User: The target is L-rhamnose mutarotase from Devosia.

Target sequence: MNWSSLKGSAFILRVKPGMAEEYEKRHDALWPEMSEALKAQGIVFYEIFLDIKTNRVFGHMIRDRHYDPDTPEPEIVLKWRRHMADVLEFEGDKPARDPLKRVFYLTA

Starting minibinder sequence: SEENLSPREKRILRKLLSIVREGQEEGESIDEVVDLIFEVLSREAASKESAYEVLRALIRRIVEADPNLRDAALAIYAKISQRLEAAQ

This is the structural model for those sequences.
Amino acid sequence: MNWSSLKGSAFILRVKPGMAEEYEKRHDALWPEMSEALKAQGIVFYEIFLDIKTNRVFGHMIRDRHYDPDTPEPEIVLKWRRHMADVLEFEGDKPARDPLKRVFYLTA
Amino acid sequence: SEENLSPREKRILRKLLSIVREGQEEGESIDEVVDLIFEVLSREAASKESAYEVLRALIRRIVEADPNLRDAALAIYAKISQRLEAAQ
């Protein structure tokens, strides 16, 4: 594989008004099958930050392989999306997702 | 820093750098390179702590040589760390 084309991704999702605490609660109780599905997709690092003042979450993940966004999602991921539909703002049948541009990094 | 590595750790680091260089040149997957790195660390590092010191030095060297490899280097770090924590 071309290592230099392997890039992490960052994005914003929006939590519905009043649902920030529920968003956090459901991630504290993430389904084991969902965790395994994320790992099977090559995710080796994933963090999510919740901004309660604006009801936005900021996600950042790193993968160990290329990910084709047109690849059909596993059933467990589709179930998770439906599970989160009362918590997150959606665009169509997916959470509305705004990609973020990396403008700086520093390694020690 | 790399200057604080023991002679044993410096020898291991040189082997890991060779593995990474060959893996990148041959277009190997991250998993293939991780398997080779872990094999060397498992066999030759004096302790888990020493393995981490060498691993950190490796990652620094990869990124210093080519900043476009940062995310690949972090993927390598994450997968090796996962194996080191799982080992008995």

Advisor: The structures and binding effects discussed here may be plausible, but all are computed rather than measured.

User: The first trial is V20I, in the binder's helix 1. What happens?

Advisor: Predicted affinity stays about level. Isoleucine is only slightly larger than valine, and neither version has a reliable placement on the target, so there are no contacts to compare. The starting design is kept.

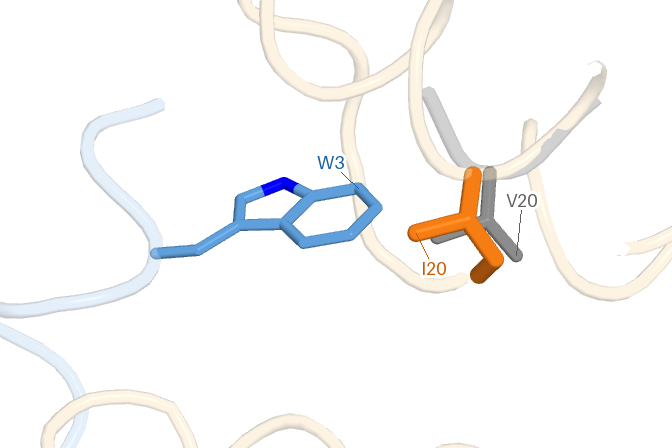
V20I near target W3, with the old side chain gray, the new one orange and target residues blue. Throughout, dashed lines are the polar contacts of just the one model drawn; the description keeps to bonds found in a majority of the models.

User: What about I30A in helix 2, V63L in helix 3, and D71M and A72R in helix 4?

Advisor: Together they are predicted to destabilize the complex. The binding mode remains uncertain, so contacts cannot explain the loss, and the edits are dropped.

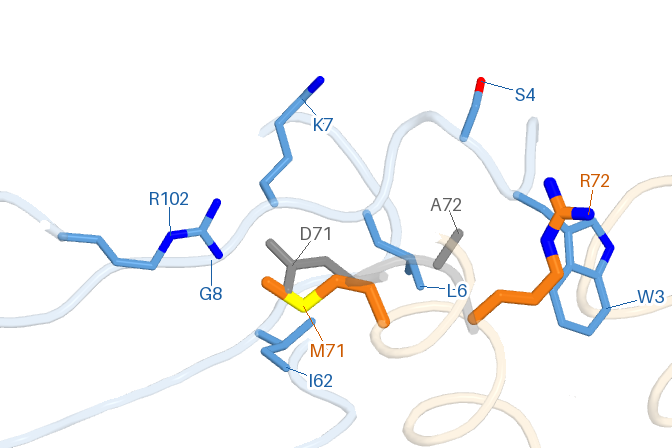
D71M and A72R, with target residues including W3, L6, K7 and R102.

User: And Q24W in helix 1 with I30M?

Advisor: Predicted affinity falls. Tryptophan offers a large surface to bury, but the binder still finds no dependable position, leaving the cause unclear. The starting design stays.

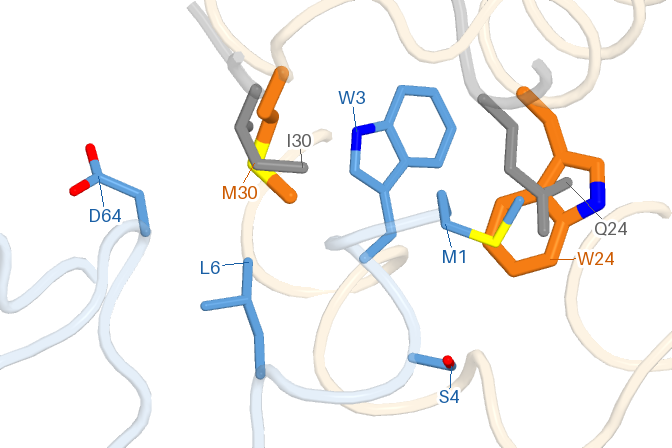
I30M and Q24W, with target M1, W3, S4, L6 and D64.

User: How do I30N and D71F fare?

Advisor: This pair is also predicted to destabilize the complex. One site becomes polar and the other aromatic, with no trustworthy interface to show which matters. Neither edit is kept.

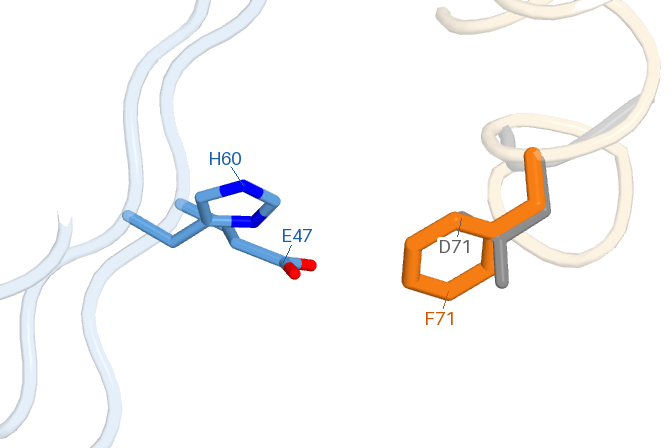
D71F near target E47 and H60, with the old binder laid onto the new pose.

User: What do I59R in helix 3 and R70I in helix 4 do?

Advisor: Predicted affinity rises, and the binder now takes a well-defined position. Its R59 lies against target T107 and hydrogen-bonds to the backbone of A108, the target's last residue. Binder I70 rests on target Y105. A long hydrogen-bond donor plausibly suits the chain end, while a hydrophobic side chain suits the tyrosine ring. The edits share the credit, and this becomes the best design so far.

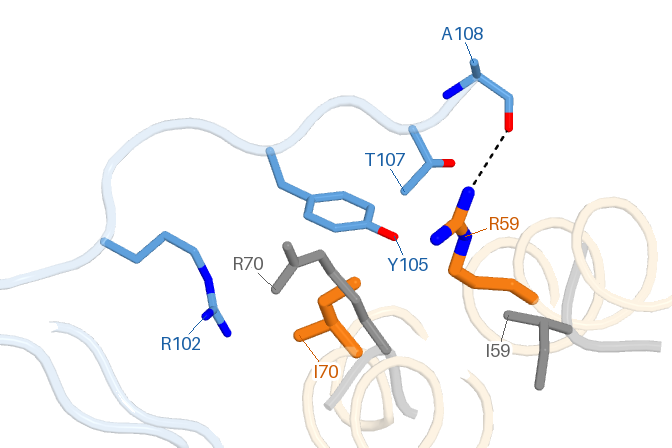
R70I and I59R, with target R102, Y105, T107 and A108.

User: On that design, what about Q24E and I30L, plus A75V and A78L in helix 4?

Advisor: The set is predicted to stabilize the complex and is carried forward. Binder residue 24 still meets target W3, and residue 75 still meets target D64. Binder L30 retains target W3 and D64 but loses L6. Where binder A78 sat against target V44, leucine only grazes V44 and F45.

Elsewhere, binder D31 loses its salt bridge to target R65, and binder K79 moves away from target V44 and R65. Less repulsion between that lysine and arginine may help, but the contacts single out no edit.

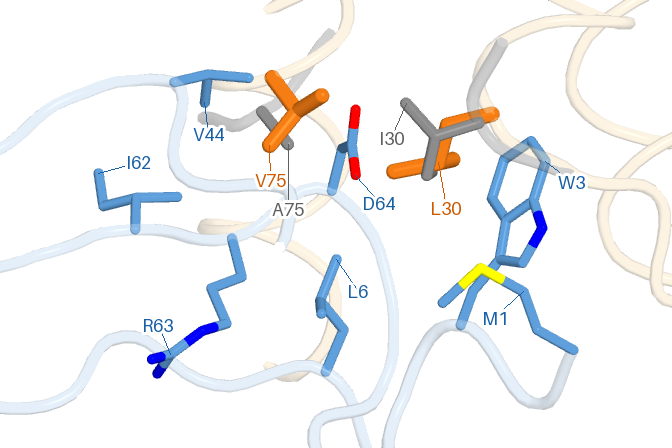
I30L and A75V, with target residues including W3, L6, V44 and D64.

User: What does L74E in helix 4 do by itself?

Advisor: Predicted affinity rises. The leucine leaned on target I62, whereas the glutamate lies along target Y105 and hydrogen-bonds to it. Binder I70 also gains contact with target R102, while binder L30 loses target D64. This spot seems to suit a negatively charged acceptor, given the tyrosine and arginine nearby. E74 joins the best design so far.

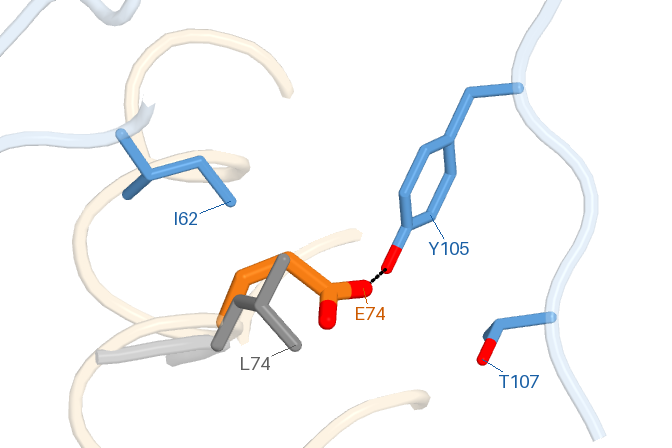
L74E, with target I62, Y105 and T107.

User: And E74K together with E28L, in the loop after helix 1?

Advisor: Predicted affinity falls sharply, so both are discarded. Binder residue 28 keeps its hydrogen bond to target W3, which uses the binder's backbone. Binder K74, however, gives up target Y105 for I62 and brings a positive charge near target R102, with which binder I70 loses contact. The charge reversal is the likelier cause, although it is not tested alone.

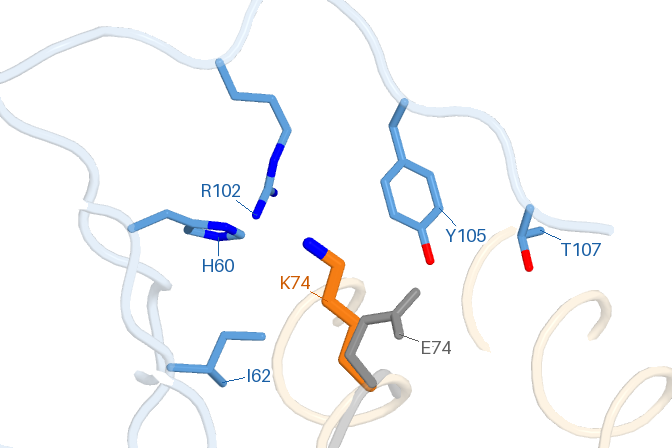
E74K, with target H60, I62, R102, Y105 and T107.

User: What comes of V20A with Q82E in helix 4?

Advisor: They are predicted to stabilize the complex, and both enter the best design so far. Binder V20 pressed against target W3, which alanine only brushes, and residue 82 has no lasting target contact in either form. A smaller side chain might let the tryptophan settle better, but the contacts don't establish why the pair helps.

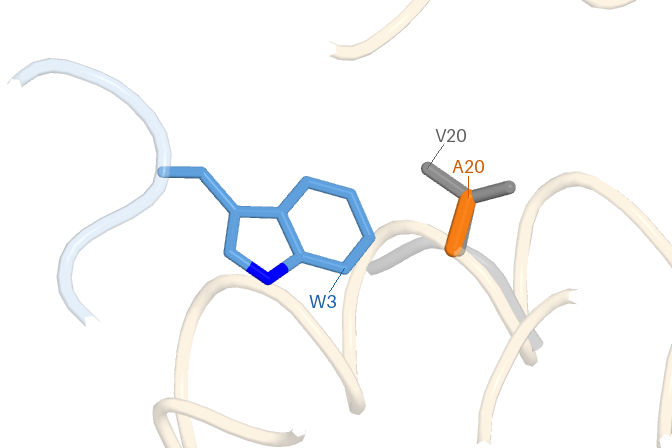
V20A beside target W3.

User: How about E39S in helix 2?

Advisor: Predicted affinity is essentially unchanged. Neither glutamate nor serine consistently reaches the target, which probably explains why removing this charge matters little. The binder keeps E39.

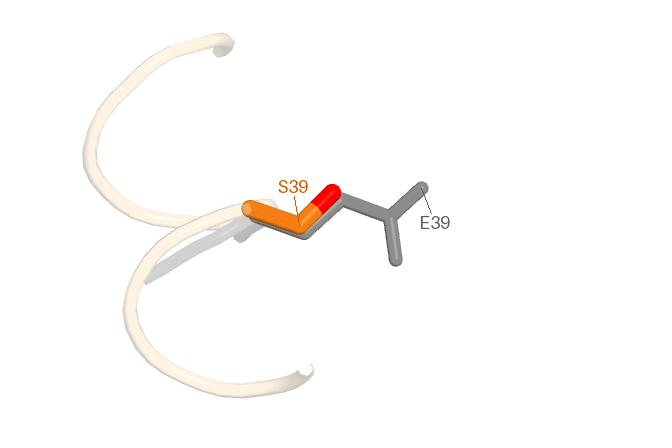
E39S, with no target residue close enough to draw.

User: And R14E in helix 1?

Advisor: The complex is predicted to be about as stable as before. This reverses a charge, but at a site that engages the target in neither form. The edit is not adopted.

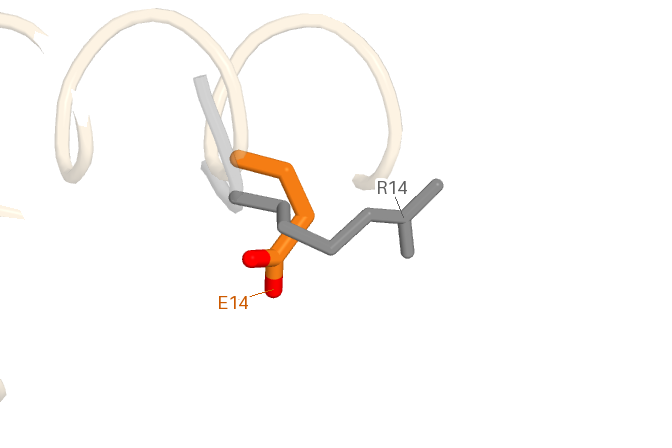
R14E, with no target residue within drawing range.

User: What happens with L30P and I70L?

Advisor: They are predicted to destabilize the complex severely and are dropped. Binder residue 30 shifts from target W3 to M1, and residue 70 keeps target Y105 but loses R102. Binder L78 gains contact with target F45, but binder R59 loses its hydrogen bond to target T107, and binder V63 and D71 separate from target Y105 and L6, respectively. Proline restricts the backbone and may disturb the start of helix 2, though I70L could contribute too.

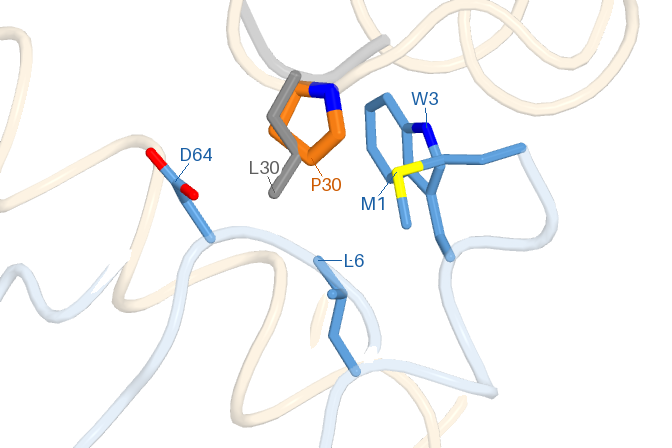
L30P, with target M1, W3, L6 and D64.

User: What about L30F alone?

Advisor: Predicted affinity holds steady. Leucine touches target W3, while phenylalanine also reaches M1, L6 and D64, and binder N68 gains contact with target S4. The site apparently has room for a ring, but broader contact brings no clear benefit. The binder retains L30.

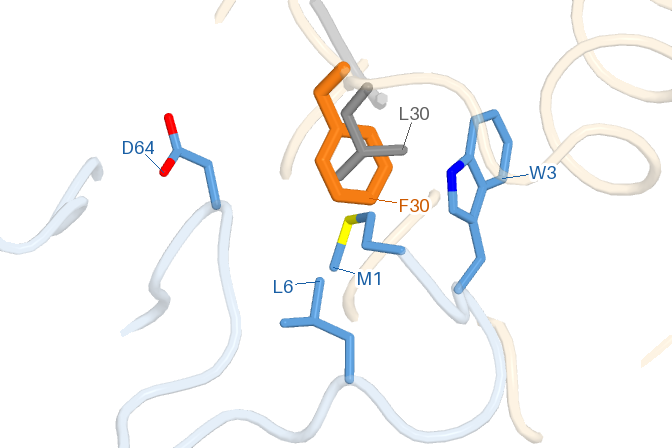
L30F, with target M1, W3, L6 and D64.

User: And A51Q in helix 3 with R83K in helix 4?

Advisor: There is no appreciable change in predicted affinity. Neither position holds a contact with the target before or after, and the best design so far stands.

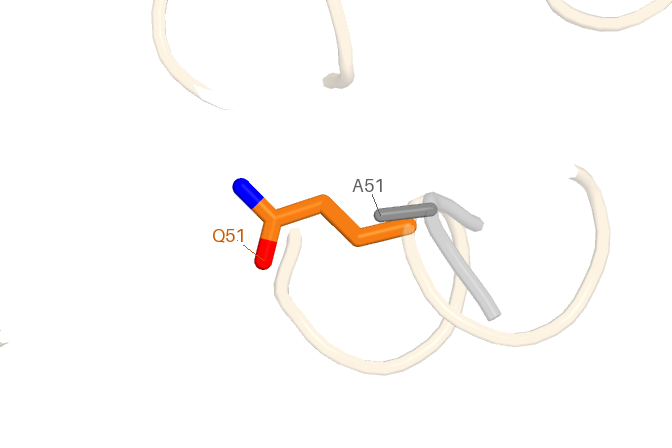
A51Q, with no target residue near enough to show.

User: How do L17A in helix 1 and I80T in helix 4 fare?

Advisor: Predicted affinity again stays about the same. Both edits remove hydrophobic bulk, but from positions with no persistent role at the interface. Neither is carried forward.

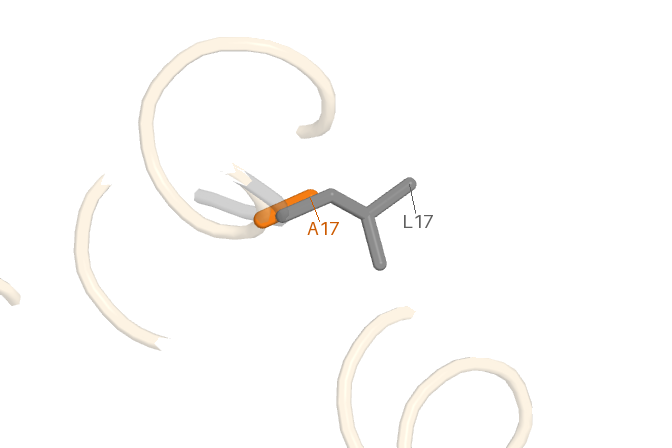
L17A, with no target residue close enough to appear.

User: What do A20R and E28A do?

Advisor: Predicted affinity falls, and the pair is set aside. Binder R20 makes fuller contact with target W3 than alanine did, and binder L30 gains target M1. However, binder residue 28 loses its backbone hydrogen bond to W3 and merely skims target M1 and W3, while binder D71 loses target L6. Since alanine has the same backbone groups as glutamate, the lost bond suggests a shift in the loop or the tryptophan, which either edit could cause.

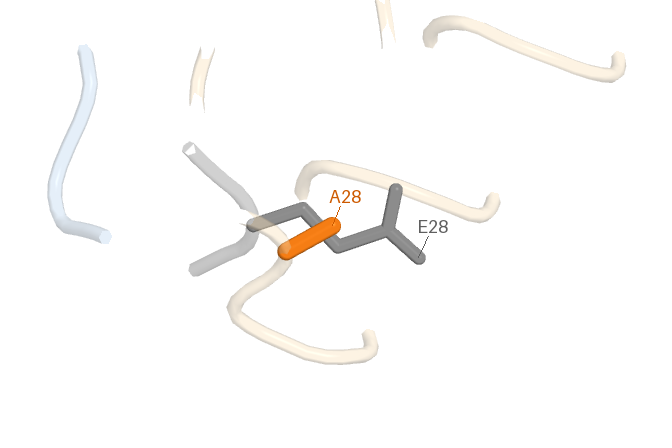
E28A, with no target residue near enough to draw.

User: What about I70L with D71E?

Advisor: These edits are predicted to destabilize the complex and are not kept. Binder residue 70 still meets target R102 and Y105. Like the aspartate, binder E71 touches target L6 and K7, hydrogen-bonds to the G8 backbone and forms a salt bridge with R102, and it now rests against G8 as well. The contacts don't explain the loss, though side-chain length or branching may matter.

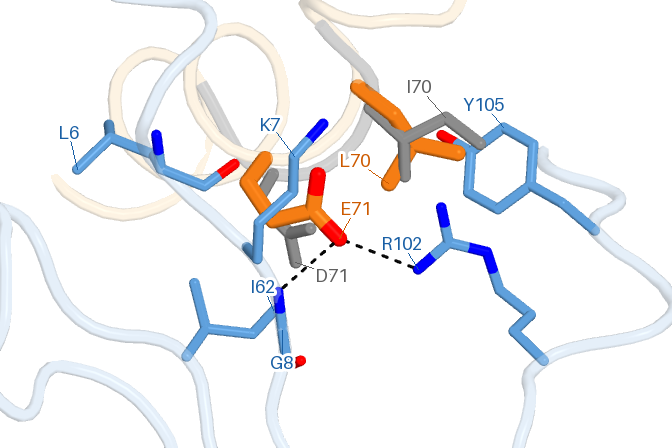
D71E and I70L, with target L6, K7, G8, I62, R102 and Y105.

User: And K79I in helix 4?

Advisor: Predicted affinity falls. The lysine lies against target D64 and forms a salt bridge with it, whereas isoleucine touches target V44 instead. Binder D71 also loses target L6. The hydrophobic contact apparently cannot replace the charge pair, so K79 stays.

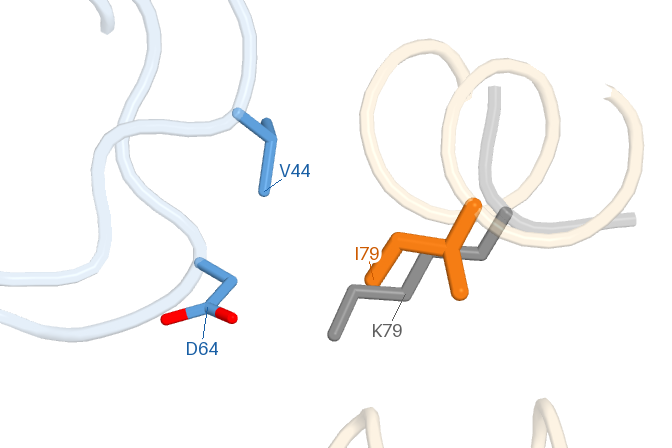
K79I, with target V44 and D64.

User: What happens with V33W in helix 2, R60F in helix 3, L69F in the following loop, and D71L?

Advisor: Predicted affinity falls steeply, and none is retained. Binder L71 moves to target F45 and I62, giving up the aspartate's contacts, including the salt bridge to target R102 and the hydrogen bond to G8. Binder F60 loses the arginine's hydrogen bond to the target A108 backbone. Binder W33 and F69 both keep target W3, with the former adding M1 and the latter trading S4 for L6 and K7.

Binder L30 and A72 gain target V44 and L6, respectively, but binder E28 and R59 lose their hydrogen bonds to target W3 and T107, and binder R56 leaves target A108. Added bulk and lost polar anchors probably shift the binder, with no single edit clearly responsible.

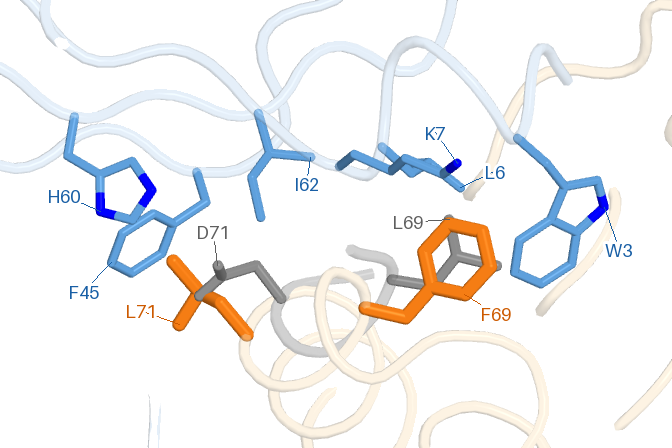
D71L and L69F near target W3, L6, K7, F45, H60 and I62, with the old binder laid onto the new pose.

User: Which design is best overall?

Advisor: It is the one carrying V20A, Q24E, I30L, I59R, R70I, L74E, A75V, A78L and Q82E. Its predicted affinity is far above that of the starting design, and its interface is modelled with confidence.

Final sequence: SEENLSPREKRILRKLLSIAREGEEEGESLDEVVDLIFEVLSREAASKESAYEVLRALRRRIVEADPNLIDAAEVIYLKISERLEAAQ

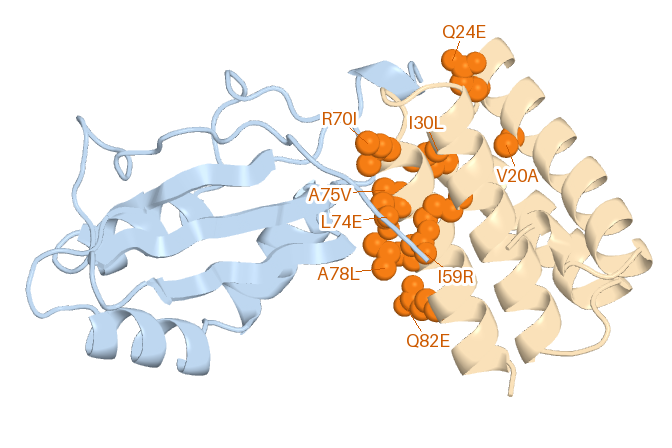
The final complex, with the target pale blue, the binder pale orange and side chains that differ from the start as orange spheres.

User: What does this target want from a binder?

Advisor: The predictions favor a largely hydrophobic cradle for target W3, formed by binder L30, V33, L69, A72 and I76, with E24 alongside and a backbone hydrogen bond from E28. Leucine and phenylalanine serve about equally at position 30, and a small residue may suit position 20.

At the target's other end, they favor hydrophobic binder V63 and I70 against target Y105, and an acceptor, binder E74, bonding to that tyrosine. Binder R59 and R60 donate hydrogen bonds to the target A108 backbone. Complementary charges complete the interface, with binder D71 facing target R102 and binder K79 facing target D64. The support for E74 and K79 is clearest, since single edits isolate them.

The predictions disfavor replacing K79 with isoleucine. With less certainty, because those edits come in combinations, they also disfavor a positive charge at binder position 74, proline at 30, leucine at 70, replacing D71, and trading polar anchors for hydrophobic bulk. The edits at positions 14, 17, 39, 51, 80 and 83, away from the interface, do little to predicted affinity.